Side-chain replacements in a minibinder against a Spo0A C-terminal domain protein

The target was the sporulation initiation factor Spo0A C-terminal domain-containing protein from Lachnospiraceae.

Target sequence: MENLSQLIHRLGINATYRGYHYLYRAVLLALSDEDYLLSITKKMYLDIAAYYGIPVSNVERNLRTVITICWERGNREFLTEIASYPLTFRPSAGEFIDILVAYCREHQISE

Starting binder sequence: QQQQLEDDIDFFRELIEMFRRRNAREAGAEGEDEDEADEAEENQAALEDLEEQLEDLEERRRRA

The two are predicted to dock like this:
């Protein structure tokens, strides 16, 4: 059975990159309460920033970097596979997280 | 431990190279509209973050 850490690694993101941890936390928050996906910038990013003691802008920037890494050199084909619909453009942070959350719920992946 | 540190260093070097290639593409486009300029700024910020983390890893390797 695949866990969240293994899922993120398959997307090409190494745990030594700080954005890995922000993505991991984002997915966990969204799994715990879907309202996080309704207010990514006002709720999710703020809670992640508070958890790590960093500015919200750093969370946002590192999450966008993670998505770019996955899209450009990681497993874009795998990301498209788990999305279950075509991805023509690099997804937004909200779409990316939503894709991962849906996959985790479908496959009962948790912490 | 030393192998994991080397693997991490290689990972960051590959990421930095990726963003450097993205910057070269954006520079060729010359940032002719605001969306292009914003993306170039984001790429540069990502490079600076990655280079900082790589330097930390290389310092750890030097002390190992």
């Amino acid at each position: 059975m695949e866990n969240l850490s293994q899922l993120i690694h398959r997307l090409g993101i190494n745990a030594t990159y700080r954005g890995y941890h922000y993505l991991y936390r984002a997915v966990l928050l969204a799994l715990s309460d879907e309202d996080y996906l309704l207010s990514i910038t006002k709720k999710m990013y703020l809670d992640i920033a508070a958890y790590y003691g960093i500015p919200v802008s750093n969370v946002e920037r590192n999450l966008r970097t993670v998505i770019t890494i996955c899209w450009e050199r990681g497993n874009r084909e795998f990301l498209t596979e788990i999305a279950s619909y075509p991805l023509t453009f690099r997804p937004s942070a909200g779409e990316f997280i939503d894709i991962l959350v849906a996959y985790c719920r479908e496959h009962q992946i948790s912490e | 431990q030393q192998q994991q540190l080397e693997d991490d260093i290689d990972f960051f070097r590959e990421l930095i190279e990726m963003f450097r290639r993205r910057n070269a593409r954006e520079a060729g486009a010359e940032g002719e509209d605001e969306d292009e300029a914003d993306e170039a700024e984001e790429n540069q910020a990502a490079l600076e973050d990655l280079e900082e983390q790589l330097e930390d890893l290389e310092e750890r390797r030097r002390r190992a």

All structures and effects on binding described here were computed, not measured, and reflect how a structure prediction model judged each interface.

1. The first variant combined F11V and L15A in the binder's first helix with D38R in its second. F11 had rested against target N14 and L15 against target I69, while D38 had no lasting contact. Predicted binding was stronger, and this variant became the working design. V11 kept N14, both V11 and A15 reached target Y17, and R38 stayed unengaged. Binder D49 gained a hydrogen bond to target N62, while binder R25 lost its salt bridge to target E72. Smaller side chains may have let the helix settle against Y17, although no replacement was tested separately.

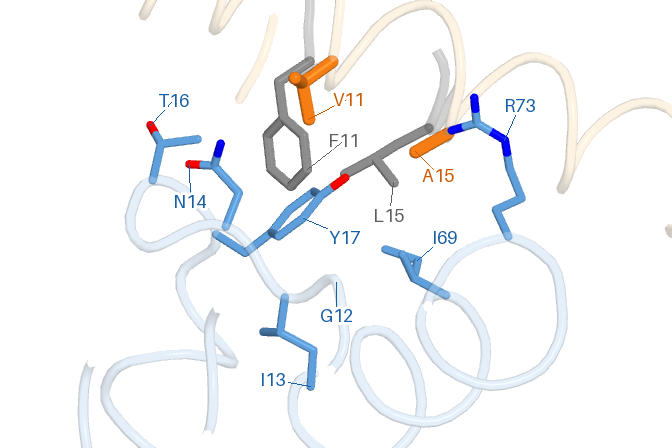
F11V and L15A near target N14, Y17 and I69, with old side chains in gray, new ones in orange and target residues in blue. Here and below, any dashes link polar atoms that lie close in one sampled model; the discussion ignores those that don't recur across predictions.

2. F19H in the first helix was joined by D49L and L50M in the second. F19 had lain against target T65, T68 and I69, and L50 against Y17 and T65; D49 had bonded to target R61 and N62. The variant ranked far worse and was discarded, as the model could not place it reliably. Losing the carboxylate at 49 or making position 19 more polar could each have contributed.

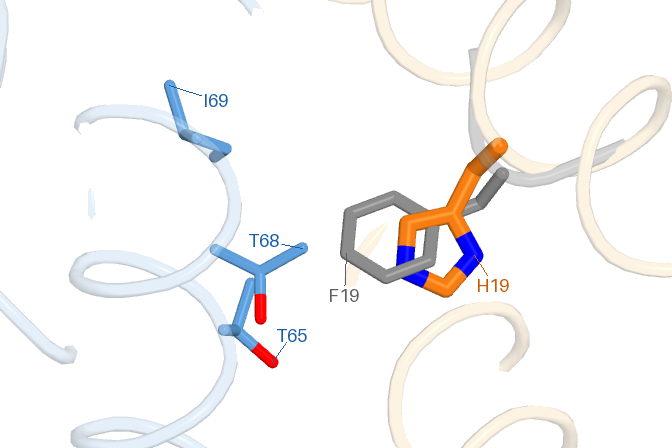
F19H, overlaid on the earlier pose, with target T65, T68 and I69.

3. D8S, in the first helix, was combined with A45Y and D49W in the second. D8 had touched target T16, while A45 and D49 both met target R61, the latter through a salt bridge. Predicted binding was much weaker, with no dependable arrangement of the complex, and the working design was kept. Large aromatic rings may have crowded R61 while depriving it of an acidic partner.

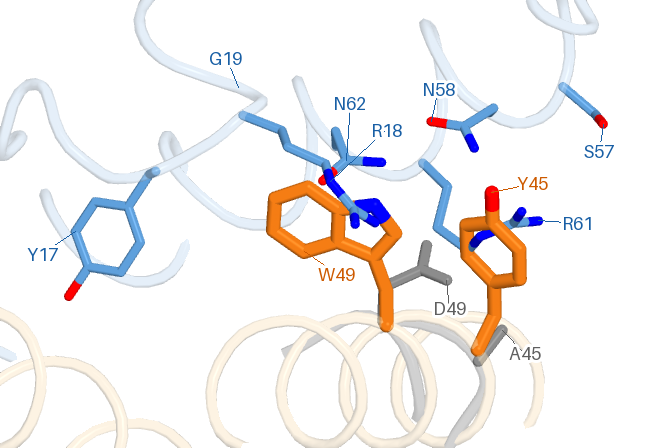
D49W and A45Y, overlaid on the earlier pose, near target R18, R61 and N62.

4. The next replacements were R22E, Q53R and L57M. In the first helix, R22 had paired with target E72 while lying near target R90. In the second, Q53 had hydrogen-bonded to N62 and the backbone of R18 on the target, and L57 had no regular partner. Predicted binding was greatly reduced, the binder's placement became uncertain, and none was retained. Repulsion was a plausible cause, since E22 would face a glutamate and R53 an arginine.

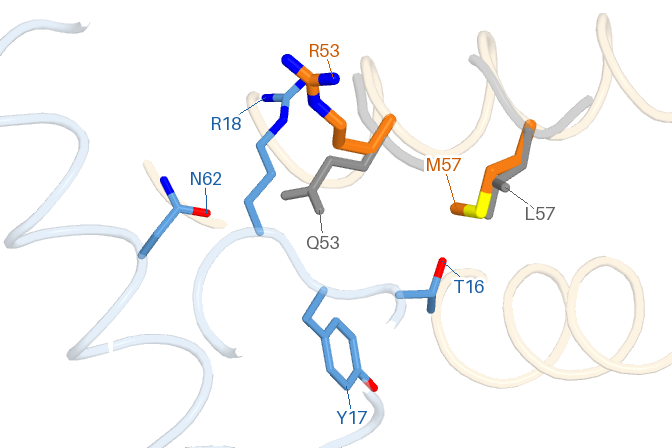
Q53R and L57M, overlaid on the earlier pose, near target Y17, R18 and N62.

5. V11Y, E39W and Q53E were introduced together. V11 had touched target N14 and Y17, E39 in the second helix had formed a salt bridge with target R90, and Q53 had bonded to target R18 and N62. This variant ranked far below the working design and was set aside. Without a trustworthy model of the complex, the cause could not be separated among renewed bulk at 11, the lost acid at 39 and the new charge at 53.

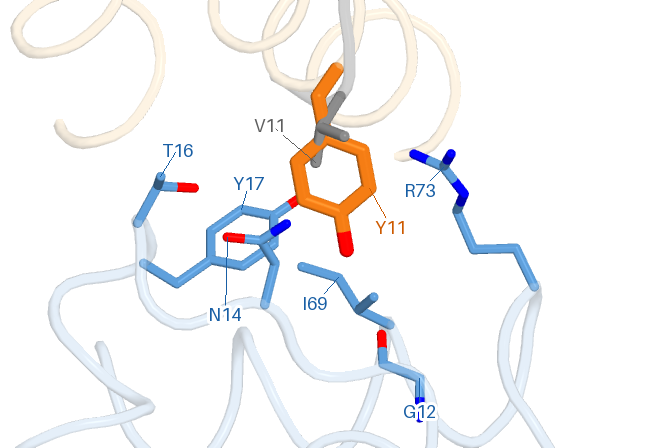
V11Y near target N14, T16 and Y17.

6. E42R, A45L and L57M all altered the second helix. E42 had lain against target R64 and A45 against target R61, whereas L57 made no persistent contact. The result was much weaker predicted binding and no convincing docked structure, so the working design stood. An arginine at 42 would have brought positive charge to an already basic patch, though its effect was not isolated.

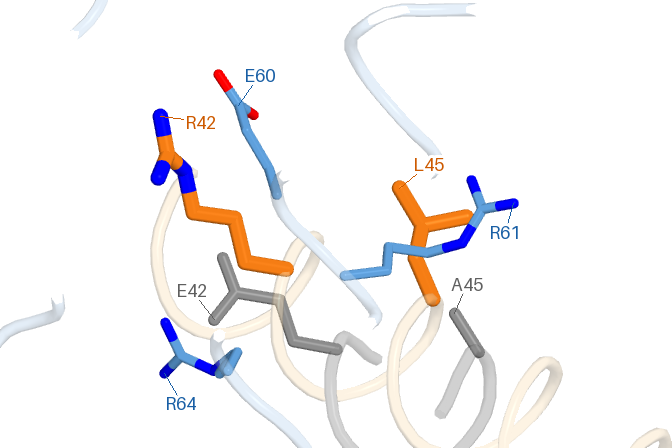
E42R and A45L near target E60, R61 and R64.

7. V11T and E14Y were combined with D49W. V11 had contacted target N14 and Y17, E14 in the first helix had paired with target R73, and D49 had engaged target R61 and N62. Predicted binding fell sharply, and the variant, which could not be positioned with confidence, was dropped. Removing acids that had faced arginines probably mattered, and suspicion again fell on the loss of D49.

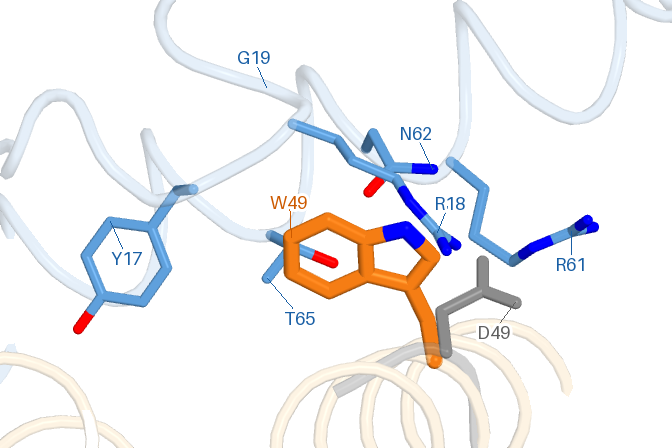
D49W, overlaid on the earlier pose, near target R61, N62 and T65.

8. F19Y alone added a hydroxyl to the binder ring that had rested on target T65, T68 and I69. Predicted binding was essentially unchanged, and phenylalanine was kept. Y19 touched only T68. The position evidently tolerated another six-membered aromatic ring, though the contacts did not explain why the narrower footprint cost so little.

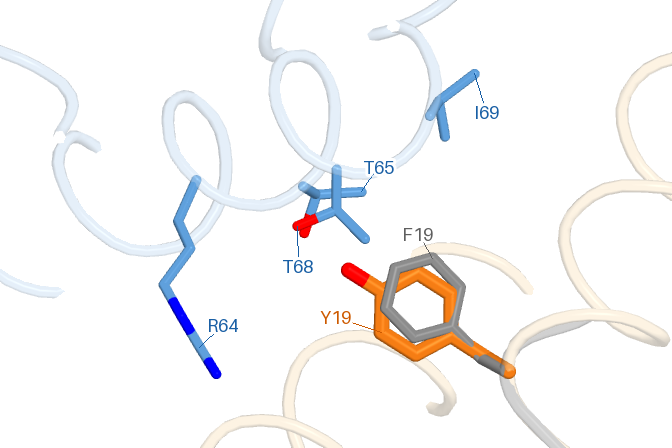
F19Y with target T65, T68 and I69.

9. E42I exchanged the second-helix glutamate that lay against target R64 for a branched hydrocarbon. Predicted binding was greatly improved, and the variant became the working design. I42 touched both R64 and R90 of the target. Binder F19 and R22 settled against target E72, and binder E39 drew near that like charge, while contacts from A15 to Y17, M18 to I69 and F19 to T65 lapsed. Arginine has a nonpolar stem beneath its charged tip, and isoleucine probably covered these stems better than glutamate had.

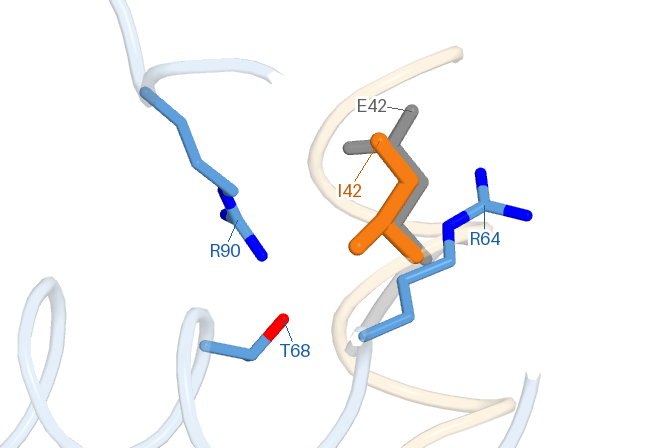
E42I with target R64, T68 and R90, the old binder superposed on the new pose.

10. F12M in the first helix accompanied E39N and L50R in the second. F12 had touched target T16 and Y17, E39 had paired with target R90, and L50 had nestled among target Y17, T65 and I69. The variant ranked much worse, gave no reliable binding geometry and was abandoned. Burying a charge in the largely nonpolar site of L50 seemed a likely penalty, perhaps compounded by the lost salt bridge.

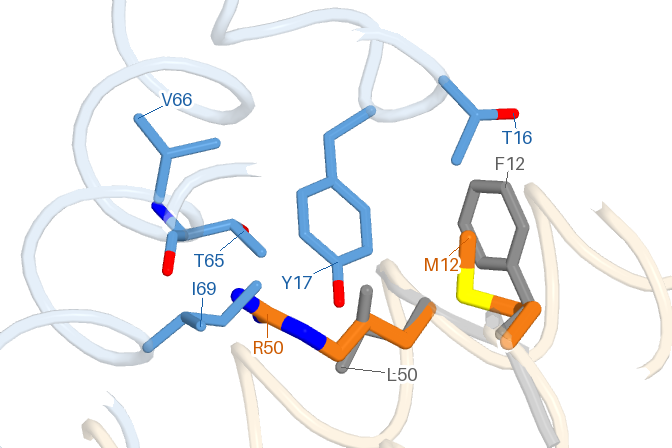
L50R and F12M, overlaid on the earlier pose, near target Y17, T65 and I69.

11. E52D shortened a second-helix acid that had formed a salt bridge with target R61. The ranking hardly moved, and the working design retained E52. D52 preserved the bridge, although binder I42 lost touch with target R64. Either side-chain length apparently sufficed to deliver the charge.

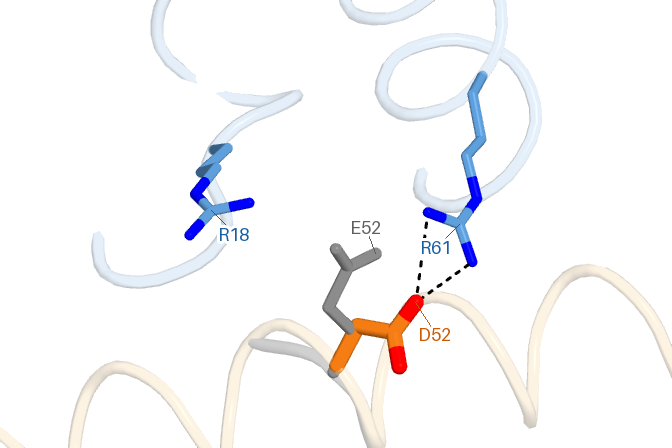
E52D with target R18 and R61.

12. Q53D replaced the binder glutamine that lay along target R18 and hydrogen-bonded to its backbone. Predicted binding was weaker, so Q53 stayed. D53 formed a salt bridge with R18 but lost the backbone bond, and the binder shifted. It gained contacts with target T16, Y17 and I69, while binder F19 and R22 lost their packing against target E72. The backbone bond may have positioned the helix in a way the new charge pair could not.

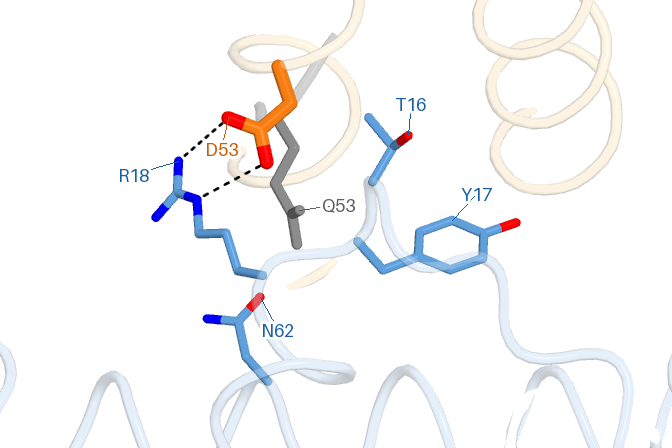
Q53D with target Y17, R18 and N62.

13. F19P, I42M and A46H were tried together. F19 had contacted target T68, I69 and E72, I42 had met target R64 and R90, and A46 in the second helix had sat against target T65 and T68. Predicted binding was greatly reduced, with no well-defined complex, and the variant was rejected. Proline tends to disrupt helices, and histidine may have been too large for the space that alanine occupied.

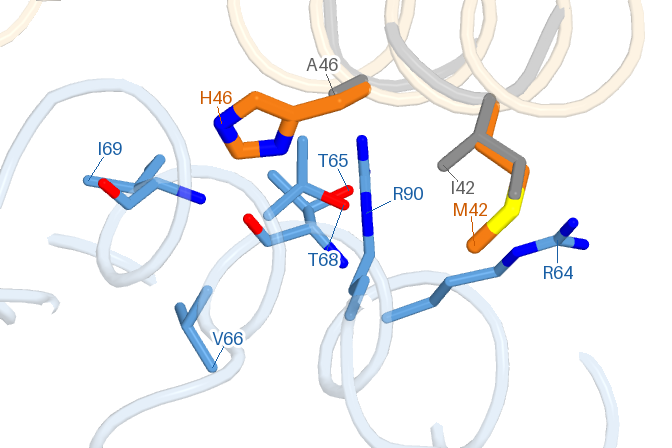
A46H and I42M, overlaid on the earlier pose, near target R64, T65, T68 and R90.

14. R22S, E39L and N43R changed the binder residues around target E72 and R90. R22 had bonded to the side chain and backbone of E72, E39 had paired with R90, and N43 in the second helix had touched E72 and hydrogen-bonded to R90. The variant ranked far worse and was not pursued. Neither S22 nor L39 held on to the target, while R43 formed a salt bridge with E72. That pairing apparently could not compensate for the dismantled polar network.

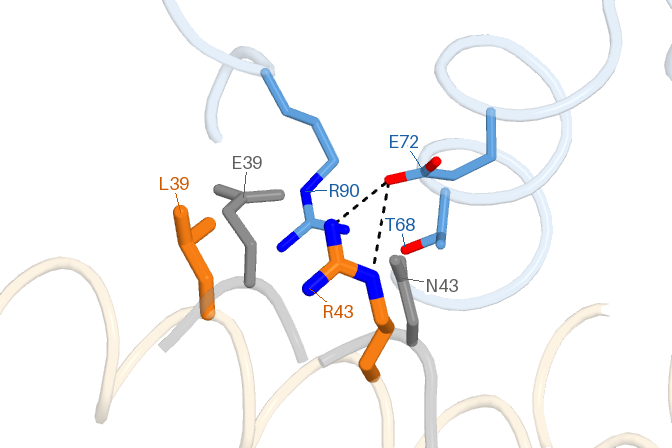
N43R and E39L with target T68, E72 and R90.

15. F12V, I16V and M18F all fell in the first helix. F12 had touched target T16 and Y17, I16 had no consistent partner, and M18 had lain across target E72 and R73. Predicted binding was improved, and all three entered the working design. V12 kept Y17, V16 remained free, and F18 covered E72 and R73. Binder D8 gained a hydrogen bond to target T16 and A15 returned to Y17, while binder E14 lost its salt bridge to R73. Less bulk at 12 or a flat ring at 18 may have helped, but credit could not be assigned.

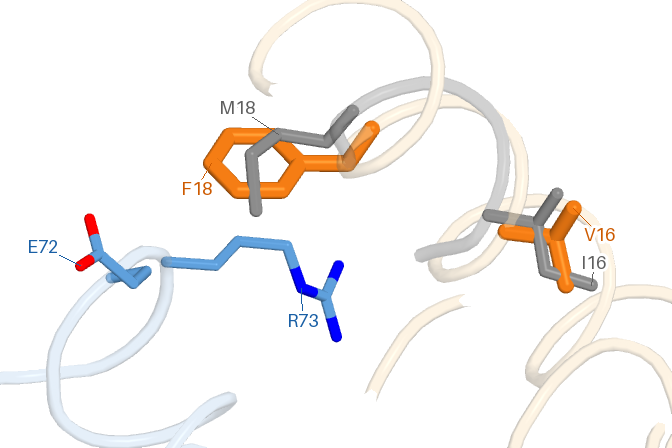
M18F and I16V with target E72 and R73.

16. V12I and F18N were combined with D49N. V12 had touched target Y17, F18 had covered target E72 and R73, and D49 had paired with target R61 while hydrogen-bonding to N62 and T65. Predicted binding was far weaker, no credible placement emerged, and the working design remained. Asparagine preserved the shape of D49 without its charge, suggesting that the charge mattered, although losing the ring at 18 was also a possible cause.

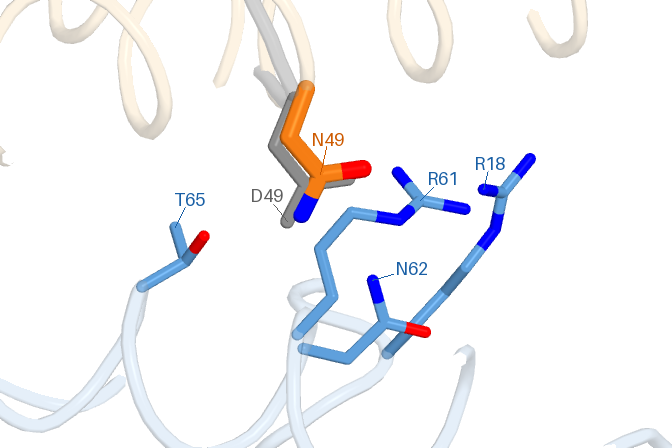
D49N, overlaid on the earlier pose, with target R61, N62 and T65.

17. V11I, E14D and A45E came next. V11 had rested on target N14 and Y17, whereas E14 only grazed target R73 and A45 only brushed target R64. The variant ranked about level with the working design and was not adopted. I11 and D14 reproduced the earlier contacts, and E45 touched target R61 and formed a salt bridge with R64. The cost of removing water from these charges may have offset the new attraction.

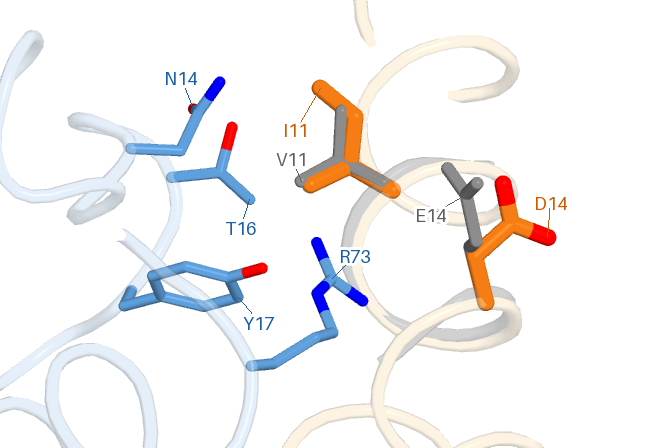
V11I and E14D near target N14, Y17 and R73.

18. N43F replaced the binder asparagine that had hydrogen-bonded to target E72 and R90. Predicted binding was reduced, and N43 was retained. F43 lay against target T68 and E72 but could make neither hydrogen bond. Binder E14 regained its bridge to target R73, while R22 lost packing with E72 and A46 lost T65. The site seemed to prefer a polar link to added nonpolar surface.

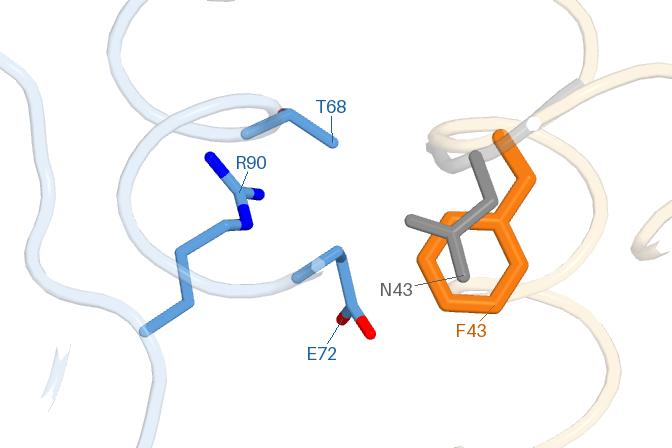
N43F with target T68, E72 and R90.

The best design overall was variant 15, which carried F11V, F12V, L15A, I16V, M18F, D38R and E42I. It ranked far better than the starting binder, and its interface was predicted with confidence.

Final binder sequence: QQQQLEDDIDVVREAVEFFRRRNAREAGAEGEDEDEAREAEINQAALEDLEEQLEDLEERRRRA

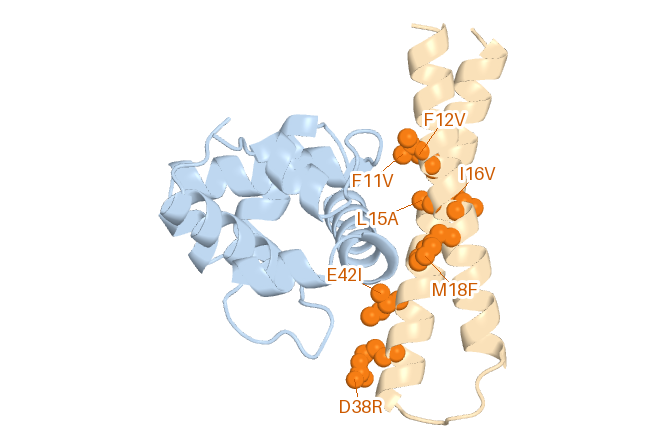
The final complex, with the target in pale blue, the binder in pale orange and side chains that differ from the start as orange spheres.

Taken together, the predictions favored a binder with a nonpolar center and specific polar partners around it. Compact side chains at binder positions 11, 12 and 15 lined target Y17, while aromatic rings at 18 and 19 covered the target helix from T68 to R73. A46 and L50 met the surface around target T65. These preferences rested largely on combined replacements. The clearest single gain came from isoleucine at 42, against target R64 and R90.

Among polar positions, the predictions favored glutamine at 53 for the backbone of target R18 and asparagine at 43 for target E72 and R90, each supported by a single replacement. They also favored keeping binder D49 opposite target R61 and N62, R22 opposite E72, and E39 opposite R90, although these were only changed in combination. Either acid served at 52. The changes to avoid appeared to be new positive charge beside the target's arginines, bulk at 46, charge at 50, proline at 19, and trading an established hydrogen bond for a salt bridge or a larger nonpolar group.